Substitutions in an antibody Fv against an archaeal thioredoxin-like protein

The target was a thioredoxin-like fold domain-containing protein from Candidatus Altarchaeales: MATVLIEVFTSPTCTHCPAAVKATKELFRKHEELKKDVTWKEMSTGTPAGYNKARTYGISSVPTIILTNLKTNERFGVGGAPNDKKYIDMIYNALGKSPEKDAHKEIKKEHSENKSNNEGGLIDKFANLFR

The starting Fv, heavy and light chains: VH: QVQLQQSGAELVKPGASVKLSCKASGYTSTSFQTYWVKQRPGQGLEWIGEIRSAYDSTNFNEKFKSKATLTVDKSSSTAYMQLSSLTSEDSAVYYCTRGFFYDYWGQGTLVTVSA VL: DIQMTQSPASLSVSVGETVTITCRASENIDDYLAWYQQKQGKSPQLLVYAAAYLEDGVPSRFSGSGSGTQYSLKINSLQSEDFGSYYCQHTIILPLTFGGGTKLEIK

Modelled complex:
Amino acid sequence: MATVLIEVFTSPTCTHCPAAVKATKELFRKHEELKKDVTWKEMSTGTPAGYNKARTYGISSVPTIILTNLKTNERFGVGGAPNDKKYIDMIYNALGKSPEKDAHKEIKKEHSENKSNNEGGLIDKFANLFR
Amino acid sequence: QVQLQQSGAELVKPGASVKLSCKASGYTSTSFQTYWVKQRPGQGLEWIGEIRSAYDSTNFNEKFKSKATLTVDKSSSTAYMQLSSLTSEDSAVYYCTRGFFYDYWGQGTLVTVSA
Amino acid sequence: DIQMTQSPASLSVSVGETVTITCRASENIDDYLAWYQQKQGKSPQLLVYAAAYLEDGVPSRFSGSGSGTQYSLKINSLQSEDFGSYYCQHTIILPLTFGGGTKLEIK
């Protein structure tokens, strides 16, 4: 039961889109533990569904990767093909968690888990990215 | 909602160059794709090429690859097309478009190449 | 390159009639096809995307159909504001190409 949906928006004529699809496939191959909380699919803007969803999200370029928290409906997007570190950071931000940081800081735990840049401003980030 | 405003008509001499602009309003994103289309008087539509702001990358119809240069200014959401070495064959209306099925069109810029 | 052959090149019809415009692709384009209307002196406007889907705000008297290499735009009960030129365009592979256009004149 996924908490985050990743939508990789592509088009038939997009020469940079294969890299974004590949980056996503490789991420899940290397980090199979993510599949518990995260699912993904490709969204071709050449199809009716992909075209309409791109307009709904305000997407004006491909490749674009949209992360949606399915419980809160908050969305975050980025253009291009992020490297694994950036991709994982985006996923954990969408989940409302710090990645490996929470595990490493658990011994020294004092107040770090409640102040990240992903609180409250995630929807604003989506608006800025897609406008 | 989305509006594309193109630069004004151009009257130029053969051999000159011209730079056309296409500014979007209603967008706040710095990541956009813009397409360019040519229409000679009384004739159909020809696809020139496209540019993506995120990669500053272009794709061209081979017919226009040596004729047109595409650039962008991300901060103003403006795309540019420079046409070089103009001849009478380049006299046309030039449109910019956006959207994955070309759902937004500028008003067109008339370029007239006259001796 | 994929060539788009559009017919007829021109057509003169009366208000209230039904018109069909066809577009043939030189290869399979898998419904990656759009139709545009261009009124005289104006920019083209999207009518149909993905072969058969109407763009928002387009009157229901317009419809698109077809598959593979053969596609059609149909206008039922033609209105006076429908005159102008119509173009198909494939969206499957670069370079994108347009059909030659159909000039629709209303008697």

Numbering is sequential along each chain rather than by an antibody scheme. All structures and binding effects here were predicted by computer, and none was measured.

The site had three parts. Heavy S31 and Q33 hydrogen-bonded to the target loop around S60 and V62, while heavy F100 lay between that loop and target T45 and A54. Heavy F101 and D103, along with the region around light CDR-L2, covered a patch including target G46, P48, Y51 and R55. Heavy CDR-H2 met target H16, and light Y32 and L94 met nearby target P12 and T13. Each mutant was built on the best design so far and compared with it.

The first change was heavy T28V+F101L with light I93K, and the predicted hold on the target was looser. In CDR-H3, heavy F101 had rested against target G46 and Y51, but leucine reached only Y51. Glycine leaves its backbone exposed, which a flat ring may cover better than a branched side chain. Heavy 28 made no steady contact, and light 93 only grazed target T13 either way. The starting design stayed.

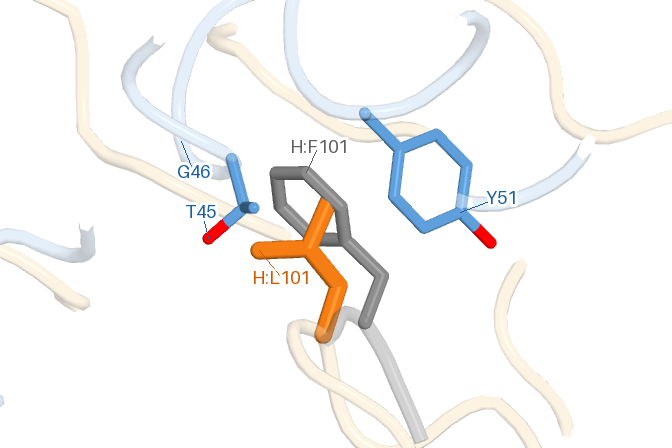
Heavy F101L beside target T45, G46 and Y51, with the old side chain in gray, the new one in orange and target residues in blue. Dashes in these pictures mark polar contacts in a single prediction; a bond that most other predictions lack is treated as absent in the text.

It seemed from the prediction that heavy S31N with light D30N+T91W bound more strongly than the starting design. In CDR-H1, heavy N31 kept the backbone hydrogen bond to target S60 and added a bond to S61, plausibly because an amide reaches farther than a serine hydroxyl. Heavy F100 also gained contact with target Y51. Light 30 stayed off the target and light 91 at its fringe, though neither could be ruled out as a contributor. All three substitutions were carried forward.

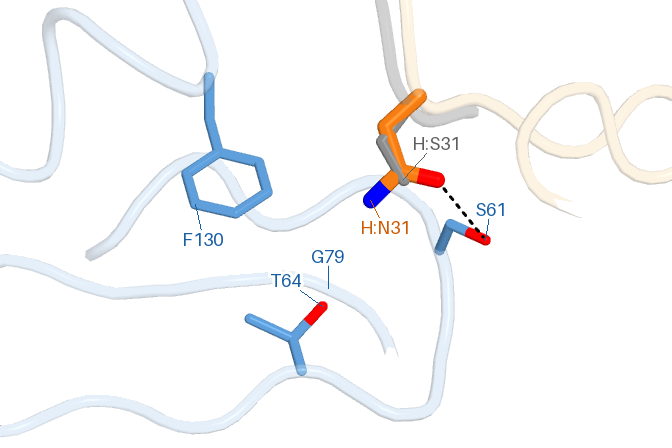
Heavy S31N with target S61, T64, G79 and F130.

The model suggested that heavy Y27D+S29A with light Y49A left affinity about where it was. The framework residue light Y49 gave up its contact with target P48 and its hydrogen bond to N52, and heavy 29 lost a backbone bond to target R131. New contacts may have compensated, including a hydrogen bond from light Y32 to target S44 and packing between light Y53 and target Y51. The mutant was not kept.

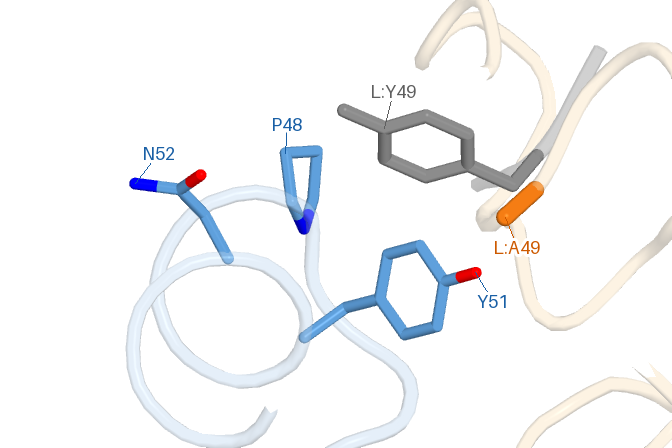
Light Y49A with target P48, Y51 and N52.

The predicted outcome of heavy Y27H with light L94K was a large loss of engagement. In CDR-L3, the lysine still lay against target T13 and even bonded to its backbone. Heavy 27 lost only faint contacts with the target's C-terminus, and light A50 came off target P48. These contacts did not readily explain so large a drop, though putting a charge in place of leucine may have carried a desolvation cost. Both substitutions were discarded.

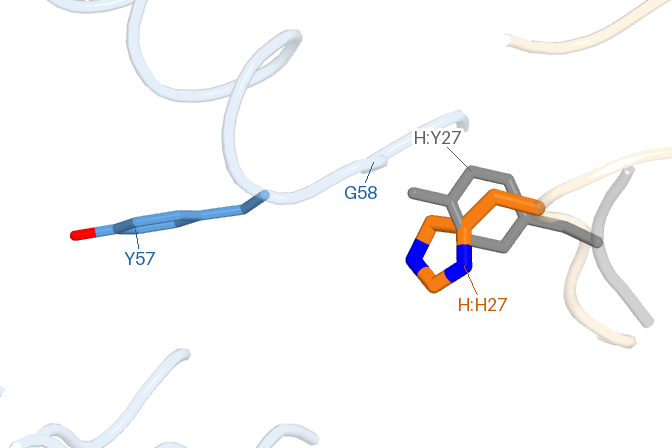
Heavy Y27H near target Y57 and G58, with the old binder laid onto the new pose.

Next came heavy A54V+D103A, and the computed hold was tighter. In CDR-H2, valine reached target G79, where alanine had made no steady contact, and neighbouring heavy Y55 gained a bond to the backbone of target A81. Meanwhile, removing heavy D103 sacrificed a hydrogen bond to target Y51 and a salt bridge to R55. Exposed polar pairs often earn little over their interactions with water, so the new nonpolar contact may have outweighed them. The pair was kept.

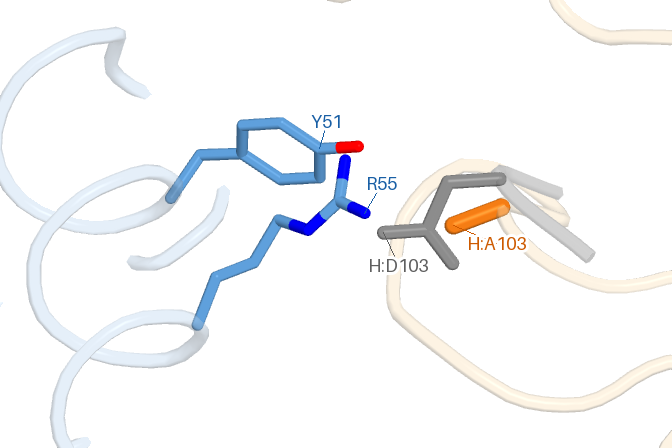
Heavy D103A with target Y51 and R55.

The mutant with heavy R52L+F100P and light W91T appeared in the model to bind less strongly than the best design so far. Leucine could not replace the hydrogen bond from heavy R52 to the backbone of target V62. Proline at heavy 100 retained part of the ring's footprint but lost target Y51, A54 and S61. Either loss could have mattered, whereas light 91 remained marginal to the interface. None was retained.

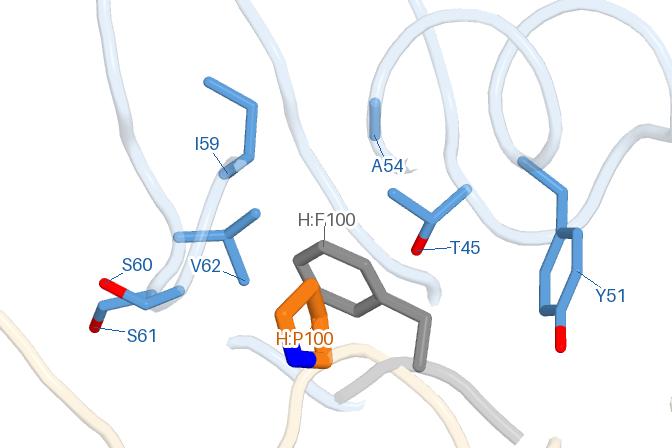
Heavy F100P among target T45, Y51, A54 and I59 through V62.

According to the model, heavy Y55F+S57R with light Y53F left affinity lower than before. Without its hydroxyl, heavy 55 lost the bond to the backbone of target A81, and its contact with P63 went too. Heavy R57 bonded to target H16 as serine had, and light F53 still covered target P48. The visible losses pointed to heavy Y55F, but it was not tested alone. The mutant was dropped.

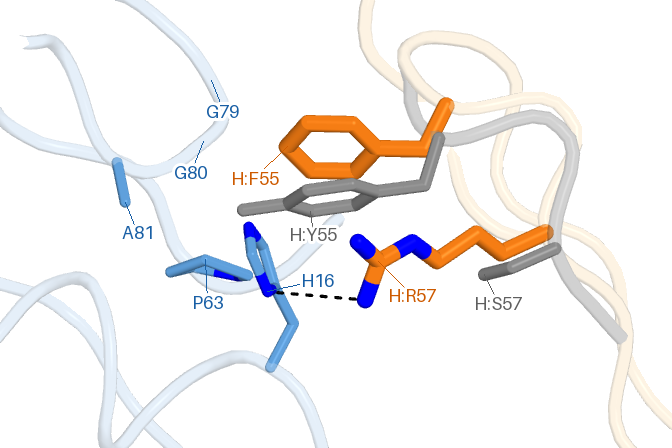
Heavy Y55F+S57R with target H16, P63, G80 and A81.

For heavy Y27L+R52N, the computed outcome was an improvement in engagement. Heavy N52 bonded to the backbone of target V62 just as arginine had, and a short neutral amide may do that job with less cost in flexibility and desolvation. Heavy 27 had no steady contact before or after. The contacts alone did not explain the gain, since heavy N31 and Y55 lost bonds to target T64 and A81 respectively. Both substitutions went forward.

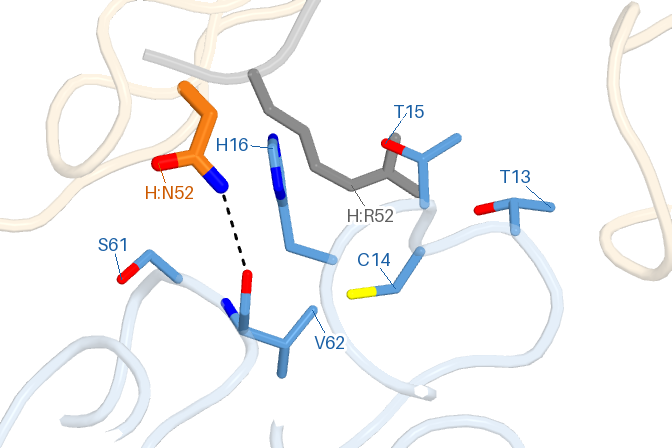
Heavy R52N with target T13 through H16, S61 and V62.

With light A50L+Y53F, both in CDR-L2, the predicted hold became looser. The leucine spread across target G46, T47 and P48, but heavy F101 lost target G46, light Y49 lost target P48, and heavy F100 lost target S61. It probably won its extra contacts by crowding its neighbours. Light F53 again stayed on target P48, although a cost from the missing hydroxyl remained possible. Neither was kept.

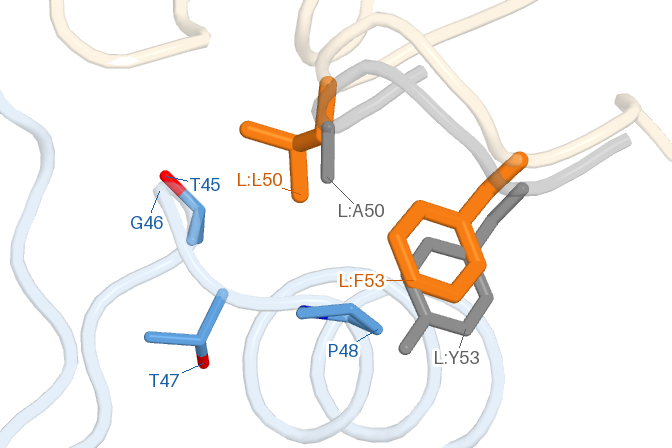
Light A50L+Y53F along target T45 through P48.

It seemed from the modelling that heavy N52D+V54A with light I93T bound far less strongly than the best design so far. Heavy 52 and Q33 both lost their bonds to the backbone of target V62, and heavy 54 no longer reached target G79. Aspartate is close to asparagine in shape but is charged and lacks its hydrogen-bond donor, which may have made it a poor partner for this loop. Light 93 still only brushed target T13. The mutant was set aside.

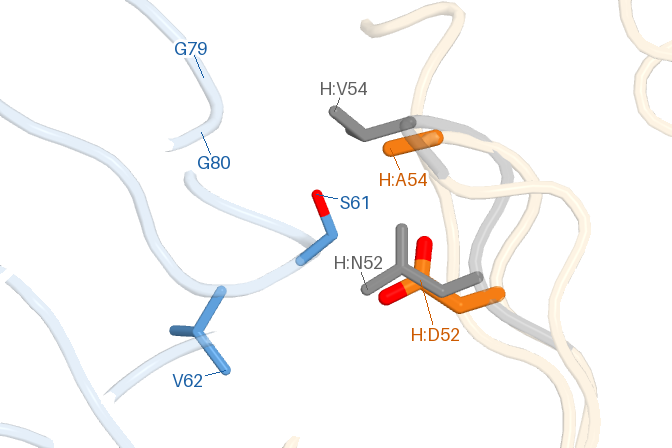
Heavy N52D+V54A with target S61, V62, G79 and G80.

The model indicated that heavy T30N+A103Y with light I93H left affinity roughly unchanged. Tyrosine at heavy 103 settled against target Y51 and R55, but the adjacent heavy Y104 lost its hydrogen bond to R55, possibly an even trade. The other two positions stayed peripheral, and nothing was carried forward.

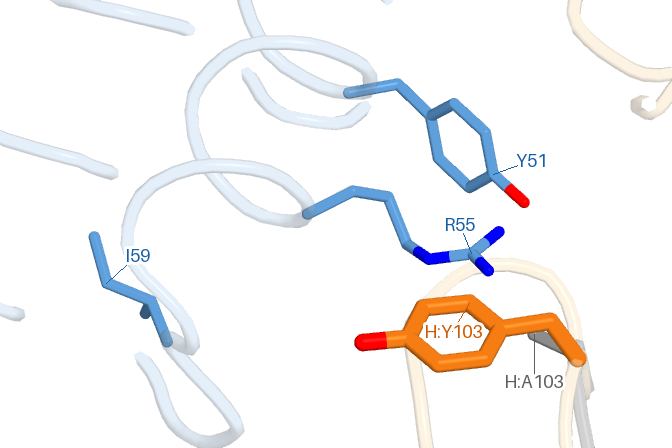
Heavy A103Y with target Y51, R55 and I59.

The expected result of heavy T28F+Y104G with light A50P was a loss of engagement. Glycine at the end of CDR-H3 removed that position's contact with target R55, while heavy 28 remained out of reach. Light P50 still met target P48, but light Y49 shifted from target P48 and N52 toward G46, which heavy F101 lost. Proline may have distorted CDR-L2, or glycine loosened CDR-H3. The best design so far stood.

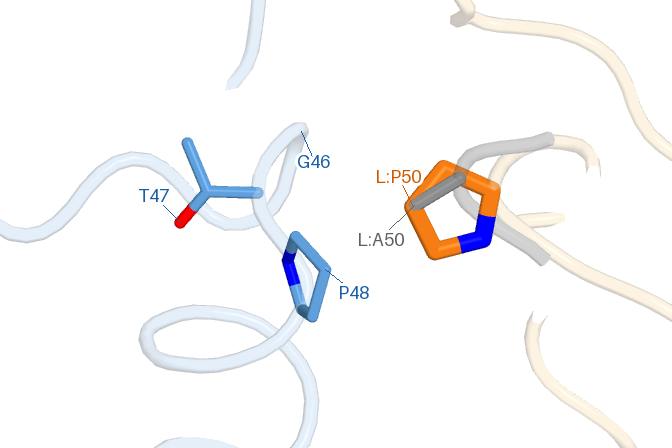
Light A50P with target G46, T47 and P48.

Another change was heavy F100D with light A50M+I92Q, and the modelled hold was looser. Aspartate made a hydrogen bond to target T45 but gave up A54 and the stretch from I59 to V62. A small charged group presumably suited that partly hydrophobic surface poorly. Light M50 met target G46 instead of P48, and light 92 stayed at the edge. These were discarded.

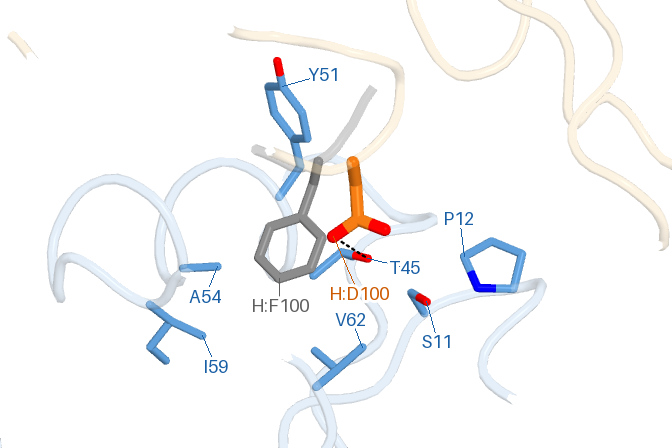
Heavy F100D among target T45, Y51, A54, I59 and V62.

Heavy N31S+F32P+V54G appeared, as computed, to bind far less strongly than the best design so far. Heavy 31 lost its bond to target S60, and heavy 54 came away from target G79. Although unchanged itself, heavy Q33 lost its bonds to the backbones of target S60 and V62. A proline next door, with its restricted geometry, could well have bent CDR-H1 out of register. The mutant was not kept.

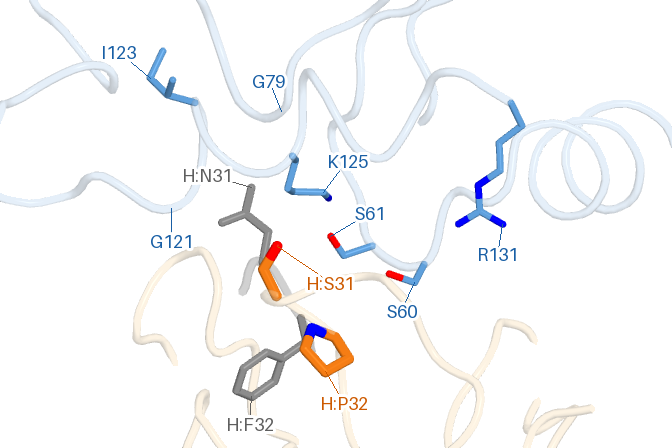
Heavy N31S+F32P near target S60, S61 and G79.

The model suggested that heavy F100M+F101V with light L96W left affinity far lower than before. It could not place this Fv reliably on the target, so there were no new contacts to interpret. Removing both CDR-H3 rings may have emptied the centre of the interface, and tryptophan may have been too bulky at light 96, where leucine had only skimmed target T13. All three were dropped.

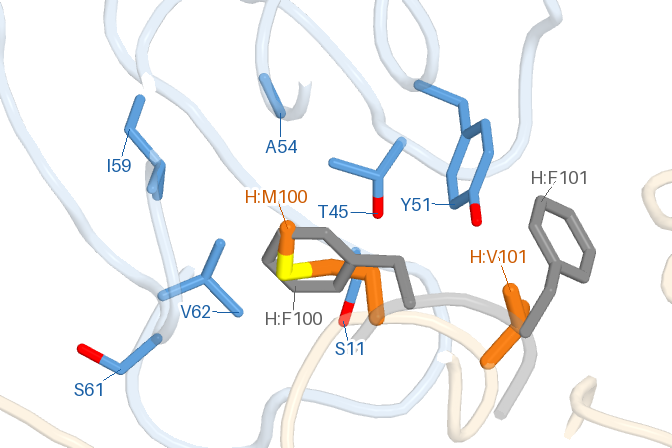
Heavy F100M+F101V with target T45, Y51, A54, I59 and V62.

The predicted outcome of heavy S29G+Y104W was essentially no change in engagement. Tryptophan lay against target R55 instead of hydrogen-bonding to it, a reasonable exchange given how well aromatic rings pair with arginine. Heavy 29 swapped a faint contact with target S60 for one with D124, and heavy N31 lost its backbone bond to target S60 with no evident net cost. Neither substitution was adopted.

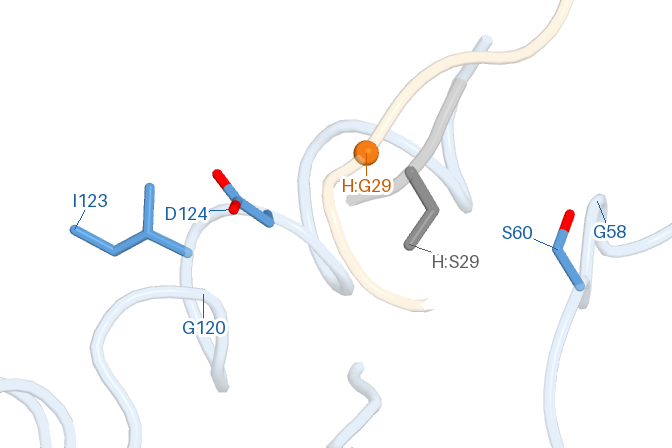
Heavy S29G near target G58, S60 and D124.

The best design overall carried heavy Y27L+S31N+R52N+A54V+D103A and light D30N+T91W. It was predicted to bind far better than the start, with a confidently modelled interface.

Its sequence: VH: QVQLQQSGAELVKPGASVKLSCKASGLTSTNFQTYWVKQRPGQGLEWIGEINSVYDSTNFNEKFKSKATLTVDKSSSTAYMQLSSLTSEDSAVYYCTRGFFYAYWGQGTLVTVSA VL: DIQMTQSPASLSVSVGETVTITCRASENINDYLAWYQQKQGKSPQLLVYAAAYLEDGVPSRFSGSGSGTQYSLKINSLQSEDFGSYYCQHWIILPLTFGGGTKLEIK

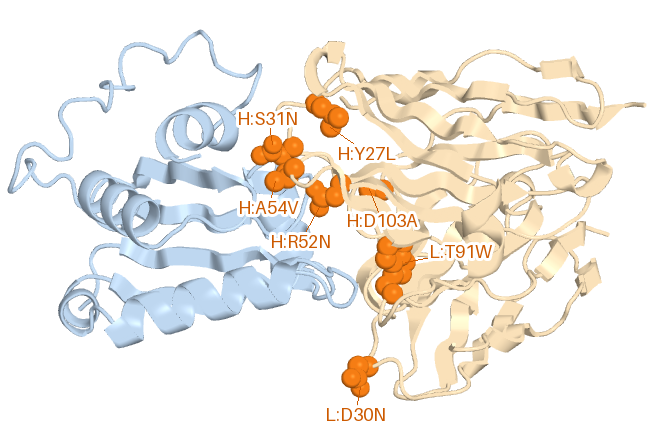
The whole final complex, with the target in pale blue, the binder in pale orange and side chains that differ from the start as orange spheres.

Since substitutions always came in groups, preferences at single positions are inferences. The predictions favored a pair of aromatic rings in CDR-H3, with heavy F100 spanning target T45, Y51, A54 and I59 through V62, and heavy F101 covering target G46 and Y51. Beside them, they favored neutral amides at heavy 31, 33 and 52, holding target S60 and V62 through hydrogen bonds involving backbone atoms. They also favored a modest hydrophobic side chain at heavy 54 to reach target G79, tyrosine at heavy 55 against target H16 and P63, a small alanine at light 50 by target P48, and probably leucine at light 94 by target T13.

Polar contacts from heavy 103, heavy 104 and light 49 looked more negotiable. What the predictions argued against was aspartate at heavy 52 or 100, lysine at light 94, extra bulk or proline at light 50, loss of either CDR-H3 phenylalanine, and anything that pulled heavy Q33 off the target backbone.